The starting design was a 70-residue minibinder of three helices, modelled with its first two lying against a largely nonpolar, helical face of a lysozyme from Betaproteobacteria.

Target sequence: MNSPRLVSGALTLTAAALVGLALHEGYIERARPPVPGDVPTKGFGTTRNADGSPVKLADATTPPRALVDLLRDATASEKAIKRCAPVPMYPHEFSAFVSLAYNVGAGAVCASSIPDKLAAGRYDAACRTILDFDKFRDCTKPKIRNARTGKLECPLIPLRGLTVRRQAEYKMCMGED

Starting design: MDITPIEVLKEMLKQFKKMAKKNKGKVSKKQRKNAAKFLKAFKKSIDEDEEFKKFFDEYEDDLEEILSLD

Predicted complex (target, then binder):
Amino acid sequence: MNSPRLVSGALTLTAAALVGLALHEGYIERARPPVPGDVPTKGFGTTRNADGSPVKLADATTPPRALVDLLRDATASEKAIKRCAPVPMYPHEFSAFVSLAYNVGAGAVCASSIPDKLAAGRYDAACRTILDFDKFRDCTKPKIRNARTGKLECPLIPLRGLTVRRQAEYKMCMGED
Amino acid sequence: MDITPIEVLKEMLKQFKKMAKKNKGKVSKKQRKNAAKFLKAFKKSIDEDEEFKKFFDEYEDDLEEILSLD
């Protein structure tokens, strides 16, 4: 049944995992925020051009370019996870964390408790942490004080679309499905 | 990563065929419809790229089946 876990540096996304990313994101021909107040995205969730500049509102793309951008963005997410979580994983665990990083940004995943949990061998807990990434900073609402930093920040608001996606990524992480 | 755009398209088609058979239902309907729109837009715009044109010509029957379910 079980192949051993391999260190993340030995893993890479499959074509099936890349299609999964594309299906979660959907294809957008002209850049728009996925929700009000978010950054503009185009293609399969691309927020930055190849030169690193941010995608701008109404920027256009094409199907071939969107596939190229998908591969570039997924590669960046893959590399970031390998860097911050250089630990043994199953391919389905690796794919789940890269999928999360693709959607919410590798910086957020790498700054979370996920790398420490993985380094401690707490894989189920790391997978469960995926479920916590179901909120969006909504700057259309009054700011609230962060108890830890004392600074005012936009509130984190749950989004049903994120919750559904996180549940799918959690199941993938656990090897379900 | 060594995966090419053509390999992603081939896998996308494979997964859409599975969804069409297993889940003609509501959960996969949105994803299938969006993917069908993407593939349709792609097919219309590929005349200038021989590799993509060859892909769509080679899989014409499968694509017609998927697009007709929309």
């Amino acid at each position: 049944m079980n192949s051993p876990r391999l260190v993340s540096g030995a893993l890479t996304l499959t074509a099936a995992a890349l299609v999964g990313l594309a299906l979660h994101e959907g294809y957008i021909e002209r850049a728009r925020p996925p929700v009000p107040g978010d950054v503009p995205t185009k293609g399969f969730g691309t927020t930055r051009n190849a030169d690193g500049s941010p995608v701008k509102l109404a920027d256009a793309t094409t199907p071939p370019r969107a596939l190229v951008d998908l591969l570039r963005d997924a590669t960046a997410s893959e590399k970031a996870i390998k860097r911050c979580a250089p630990v043994p994983m199953y391919p389905h665990e690796f794919s789940a964390f890269v999928s999360l990083a693709y959607n919410v940004g590798a910086g957020a995943v790498c700054a979370s408790s996920i790398p420490d949990k993985l380094a401690a061998g707490r894989y189920d807990a790391a997978c469960r942490t995926i479920l916590d990434f179901d909120k969006f900073r909504d700057c259309t609402k009054p700011k609230i004080r962060n108890a830890r930093t004392g600074k005012l920040e936009c509130p984190l608001i749950p989004l049903r679309g994120l919750t559904v996606r996180r549940q799918a990524e959690y199941k993938m992480c656990m090897g379900e499905d | 990563m060594d995966i090419t755009p053509i390999e992603v398209l081939k896998e996308m088609l494979k997964q859409f065929k599975k969804m069409a058979k297993k889940n003609k239902g509501k959960v996969s309907k949105k994803q299938r419809k969006n993917a069908a729109k993407f593939l349709k837009a792609f097919k219309k715009s590929i005349d200038e790229d021989e590799e993509f044109k060859k892909f769509f010509d080679e899989y014409e029957d499968d694509l017609e089946e998927i697009l007709s379910l929309d």

The binder's Met1, Ile3 and first helix covered a patch that included target Ala15, Leu18, Val19, Leu67 and Leu71. From the second helix, Phe38 and Phe42 reached the surface around target Pro63. All structures and binding effects described here are computed estimates that only experiment could confirm.

The first step, L9I+F38R, altered Leu9, which touched target Leu67, and Phe38, which sat among target Tyr27, Phe44, Pro63 and Leu67. Predicted affinity fell sharply relative to the starting design. No reliable binding pose emerged, plausibly because charged arginine suited that nonpolar pocket poorly, although Ile9 may have contributed.

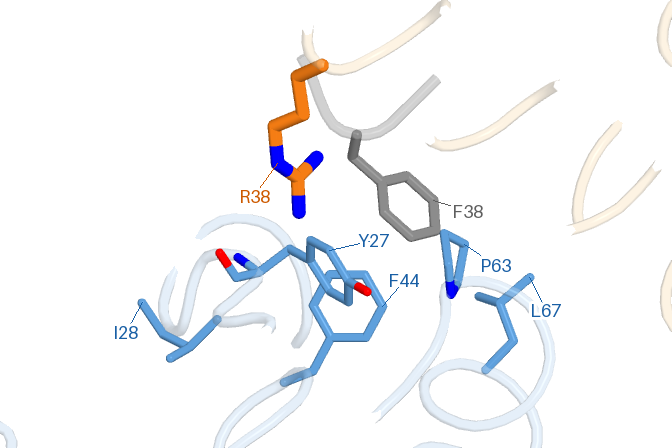
F38R beside target Tyr27, Phe44, Pro63 and Leu67, with the old side chain gray, the new one orange and target residues blue. Only one of the repeated predictions is pictured each time, with dashes for its possible hydrogen bonds; the text goes by what most predictions agree on, which may be fewer bonds.

I6E+Q31L changed Ile6, which had no lasting target contact, and Gln31 of the second helix, which grazed target Leu23 and His24. The pair appeared beneficial to predicted binding and became the running best. Leu31 packed against both residues, binder Met12 and Ala35 joined it on Leu23, and binder Ser45 reached target Pro63, while Phe42 left target Leu67. Better nonpolar coverage of Leu23 was a likely cause, though the mutations were not tested separately.

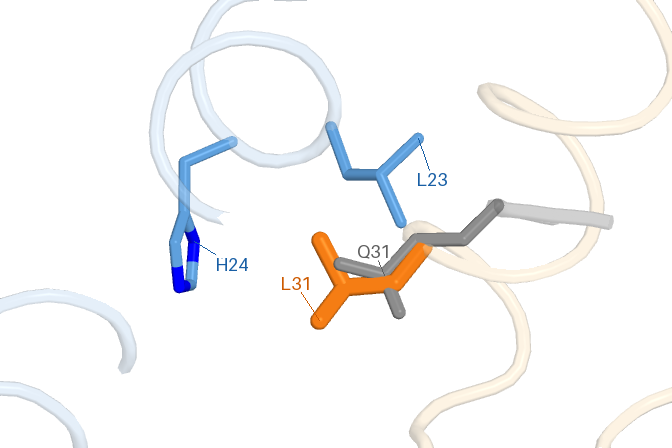
Q31L with target Leu23 and His24.

Next came M1N+S45I. Met1 had rested on target Leu13, Leu18 and Ala74, and Ser45 on target Pro63. Computed affinity worsened. Ile45 touched target Pro63 and Pro64, but Asn1 only skimmed the surface, and Ala35 lost target Leu23. Giving up methionine's nonpolar packing probably outweighed any gain.

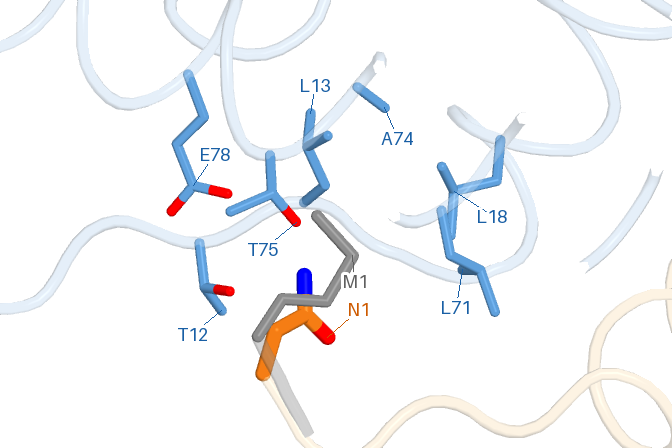
M1N with target Thr12, Leu13, Leu18, Ala74 and Glu78.

M12L+L63I replaced Met12, which lay on target Val19 and Leu23, and Leu63, a third-helix residue outside the interface. Expected affinity decreased against the running best. Leu12 kept both partners, but binder Ala35 slipped off Leu23 and binder Lys37 approached the similarly charged target Arg32. These indirect shifts did not identify the responsible mutation.

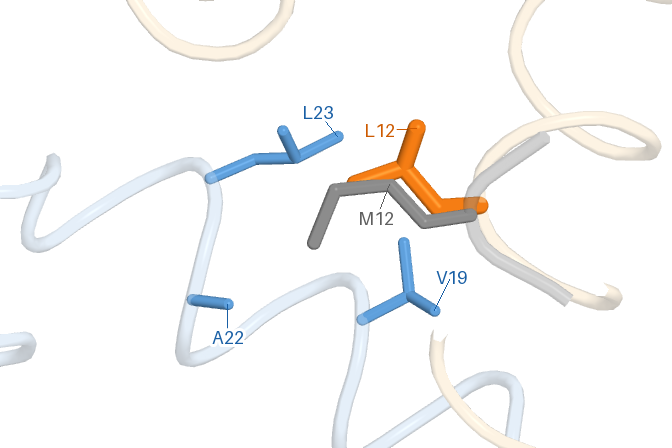
M12L with target Val19, Ala22 and Leu23.

In P5Q+L31F, the original proline touched target Leu67 and Leu71, and the leucine touched target Leu23 and His24. The step appeared strongly detrimental to modelled binding. Gln5 hydrogen-bonded to the backbone of target Pro64 and met Leu67 and Val68, but left Leu71. Phe31 retained only target Leu23, which Met12 lost. A new hydrogen bond apparently could not repay the disturbed packing.

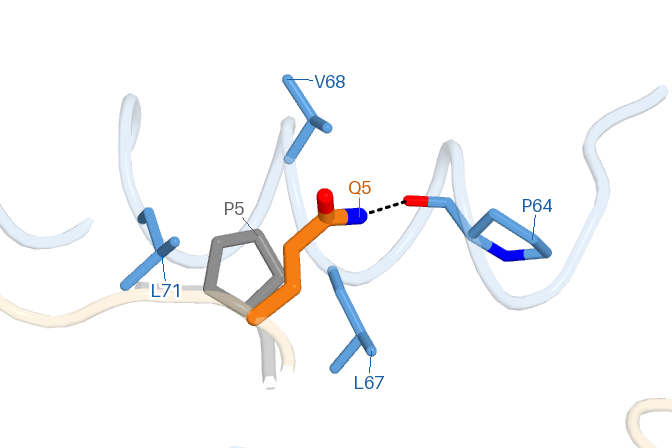
P5Q with target Pro64, Leu67, Val68 and Leu71.

F52Y+F55E changed two third-helix phenylalanines, neither in steady contact with the target in the running best. Predicted affinity improved, and both mutations were carried forward. Tyr52 hydrogen-bonded to target Thr62 and leaned on Pro64, while Phe42 regained target Leu67. Tyrosine's hydroxyl probably helped anchor the ring, although Glu55, still outside the interface, could have helped indirectly.

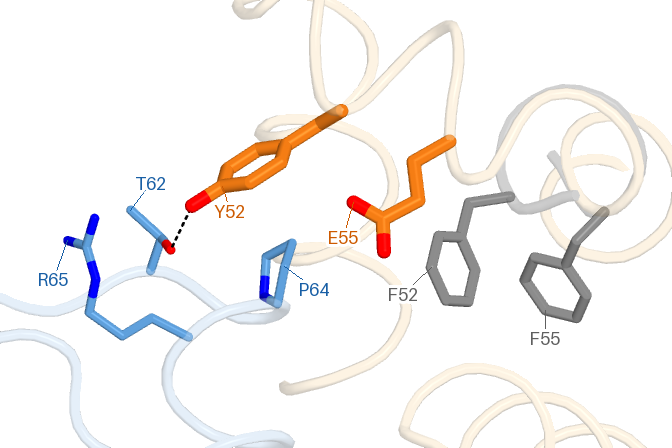
F52Y+F55E with target Thr62, Pro64 and Arg65.

V8Y+A35V enlarged Val8, which sat against target Leu18 and Leu67, and Ala35, which sat against target Leu23. Computed affinity dropped far below that of the running best. The binder could not be placed with confidence, suggesting that one or both sites lacked room for extra bulk.

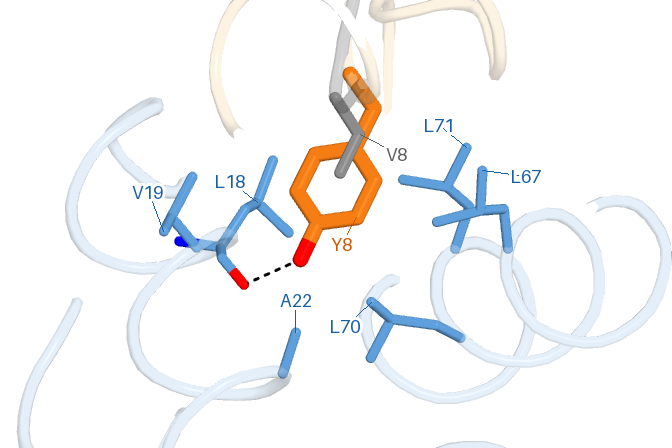
V8Y among target Leu18, Val19, Leu67 and Leu71.

Q15A+F42L trimmed Gln15, a neighbor of target Val19, and Phe42, which spanned target Pro63, Pro64 and Leu67. The pair appeared inconsequential for predicted binding and was not kept. Ala15 scarcely reached Val19, Leu42 held only the two prolines, and binder Ser45 lost Pro63. The forfeited contacts seemed dispensable while position 42 remained nonpolar.

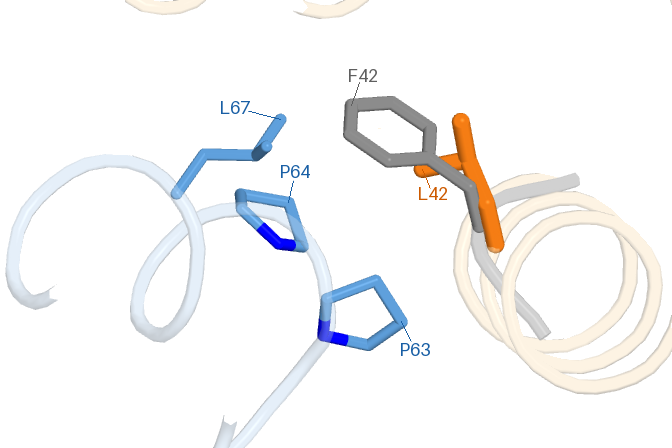
F42L with target Pro63, Pro64 and Leu67.

F38H+F42N exchanged the two rings that together covered target Tyr27, Phe44, Pro63, Pro64 and Leu67. Expected affinity worsened greatly. No convincing complex was found, probably because smaller, polar side chains cost more to withdraw from water and offered little to this hydrophobic surface.

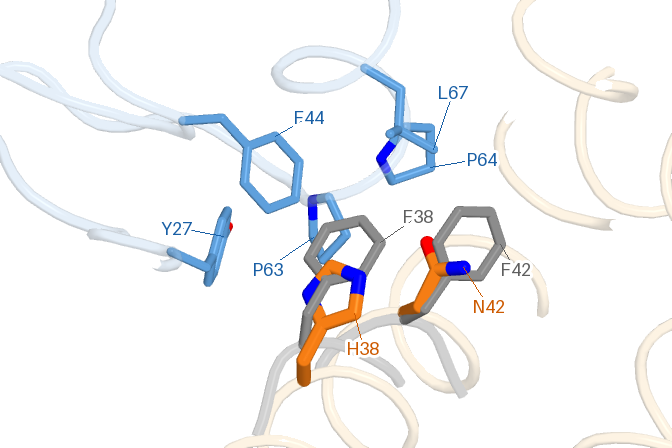
F38H+F42N with target Tyr27, Phe44, Pro63, Pro64 and Leu67.

M12L+L31F combined two earlier mutations, at sites where Met12 touched target Val19 and Leu23, and Leu31 touched target Leu23 and His24. Predicted affinity was roughly maintained, and the running best stood. Both replacements preserved those contacts. This hinted that L63I and P5Q had caused the earlier losses, although the surrounding sequence had since changed.

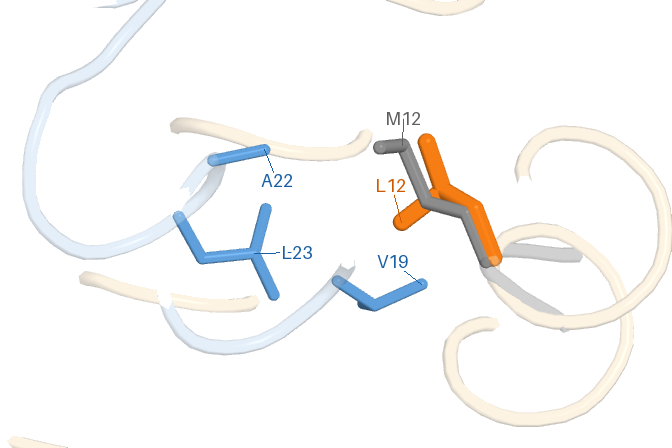
M12L beside target Val19, Ala22 and Leu23.

F38M+F42E returned to Phe38, in the pocket by target Tyr27 and Phe44, and Phe42, over target Pro63, Pro64 and Leu67. It appeared highly detrimental to computed binding. The pose became uncertain. Methionine may have filled the pocket less well than a ring, and a carboxylate was probably ill suited to the prolines and leucine.

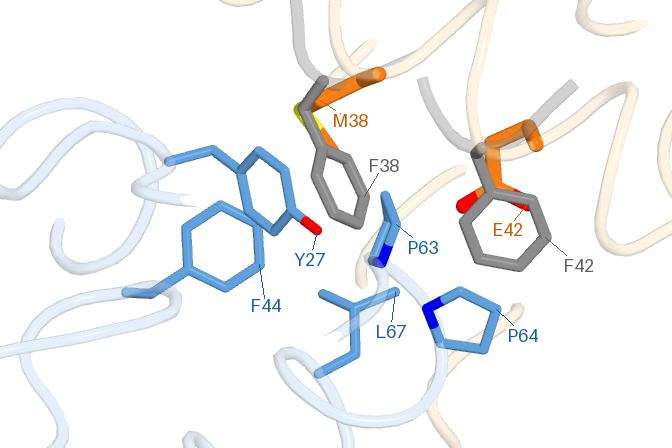
F38M+F42E with target Tyr27, Phe44, Pro63, Pro64 and Leu67.

E11I+Y52L followed. Glu11 had lain across target Ala15, Ala16 and Val19, while Tyr52 engaged target Thr62 and Pro64. Modelled affinity worsened. Ile11 lost Ala16, Leu52 kept Pro64 without the hydrogen bond, and Ser45 left target Pro63. The missing hydroxyl offered one explanation and the altered fit at position 11 another.

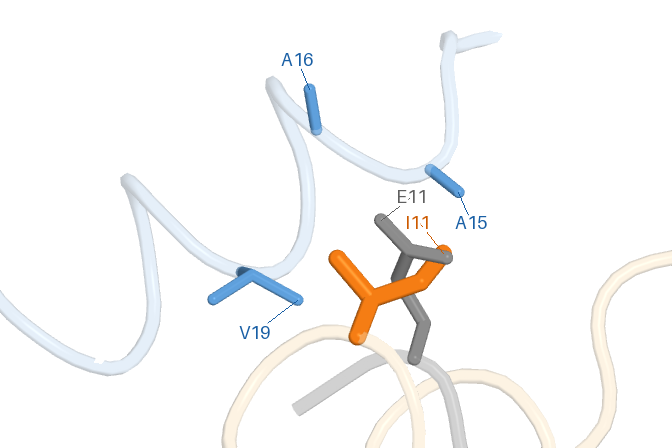
E11I with target Ala15, Ala16 and Val19.

L9Y+K37Y replaced Leu9, by then only brushing target Leu67, and Lys37, which hydrogen-bonded to the backbone of target Tyr27. Predicted affinity decreased relative to the running best. Tyr9 remained marginal, while Tyr37 packed against Tyr27 without the bond, possibly an unfavorable trade.

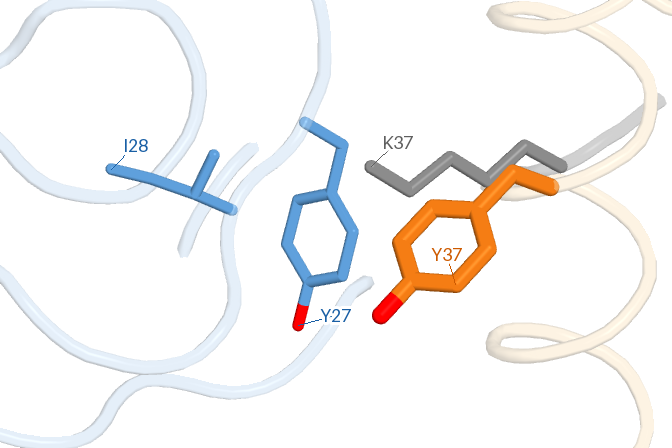
K37Y with target Tyr27 and Ile28.

L9K+S45K put lysines in place of Leu9, at the edge of target Leu67, and Ser45, against target Pro63. The pair appeared very damaging to expected binding. No dependable pose remained. Lys45 may have crowded the proline with a long, charged side chain, or Lys9 may have unsettled the binder's own packing.

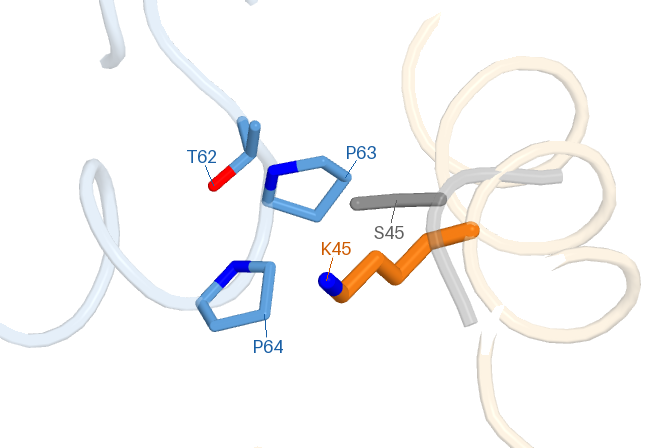
S45K with target Thr62, Pro63 and Pro64.

E11F+Y52M again changed Glu11, over target Ala15, Ala16 and Val19, and Tyr52, the partner of target Thr62 and Pro64. Computed affinity worsened markedly. Phe11 retained its neighbors and Met52 touched Pro64, but the hydrogen bond vanished. Ile3 also lost target Ala15, Met12 lost target Leu23, and Lys37 neared target Arg32. Bulk at position 11 may have shifted the binder, compounding the lost bond.

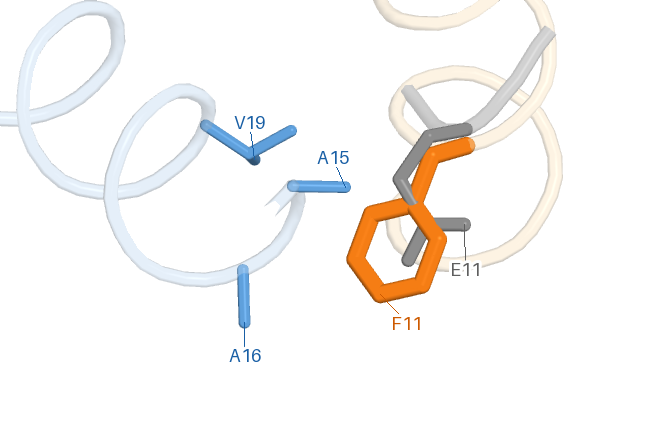
E11F with target Ala15, Ala16 and Val19.

F16S+M19H altered two first-helix residues: Phe16, which no longer had a steady target contact, and Met19, which grazed target Leu23. Predicted affinity increased, and this variant became the running best. Neither new residue engaged the target. Binder Lys26 no longer lay near the like charge of target Arg160, but that had also happened in unfavorable steps, so the contacts left the gain unexplained.

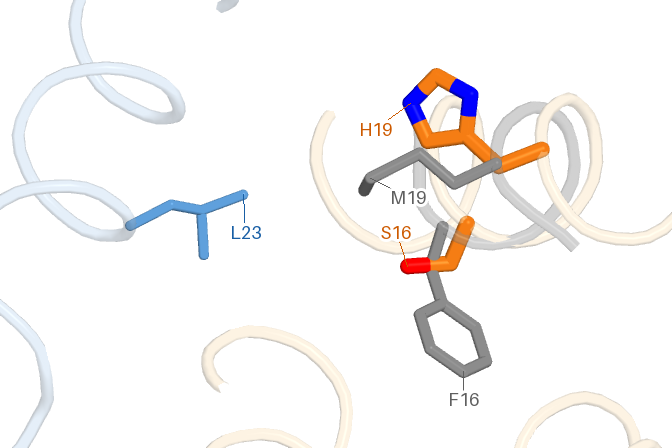
F16S+M19H with target Leu23.

P5G+E11L removed Pro5 from target Leu67, Val68 and Leu71, and Glu11 from target Ala15, Ala16 and Val19. The step appeared severely detrimental to modelled binding. No well-defined complex resulted. Glycine probably sacrificed packing and loosened the start of the helix, though Leu11 may have shared the blame.

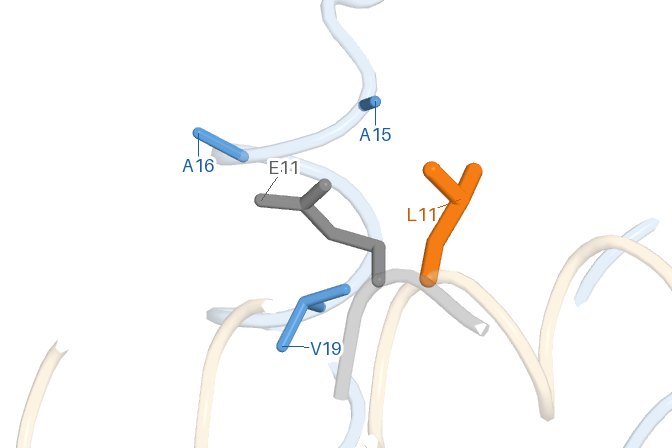
E11L with target Ala15, Ala16 and Val19.

L31K+A35S made polar substitutions at Leu31, on target Leu23 and His24, and Ala35, also on Leu23. Expected affinity was about unchanged, and the pair was not adopted. Both residues kept their contacts, perhaps because lysine's methylene chain stood in for leucine and serine was small enough to fit.

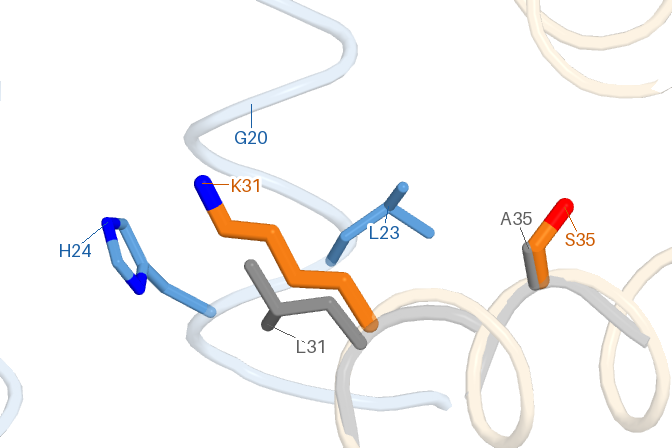
L31K+A35S with target Gly20, Leu23 and His24.

The best design overall carried I6E+F16S+M19H+Q31L+F52Y+F55E. Its interface was confidently modelled, and it was predicted to bind far better than the starting design.

Final design: MDITPEEVLKEMLKQSKKHAKKNKGKVSKKLRKNAAKFLKAFKKSIDEDEEYKKEFDEYEDDLEEILSLD

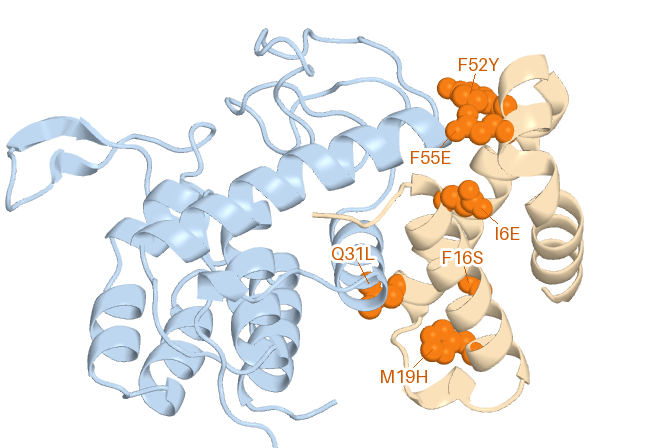
The whole final complex, with the target pale blue, the binder pale orange and side chains that differ from the start as orange spheres.

The predictions favored broad nonpolar coverage of this target, though paired mutations left individual contributions uncertain. At the center, they preferred binder Phe38 among target Tyr27, Phe44, Pro63 and Leu67, with phenylalanine or leucine at binder position 42 over the target prolines. Binder Met1 and Pro5 were favored on the leucine-rich patch, and Tyr52 beside target Thr62, where it could both pack and hydrogen-bond.

Around target Leu23 there was more latitude: binder position 12 accepted methionine or leucine, position 31 leucine, phenylalanine or lysine, and position 35 alanine or serine. The predictions disfavored binders that brought polarity or charge to positions 38 and 42, enlarged positions 8 and 35 together, placed lysines at 9 and 45, exchanged Glu11 for a hydrophobic residue, or gave up the hydrogen bond of Lys37 or Tyr52.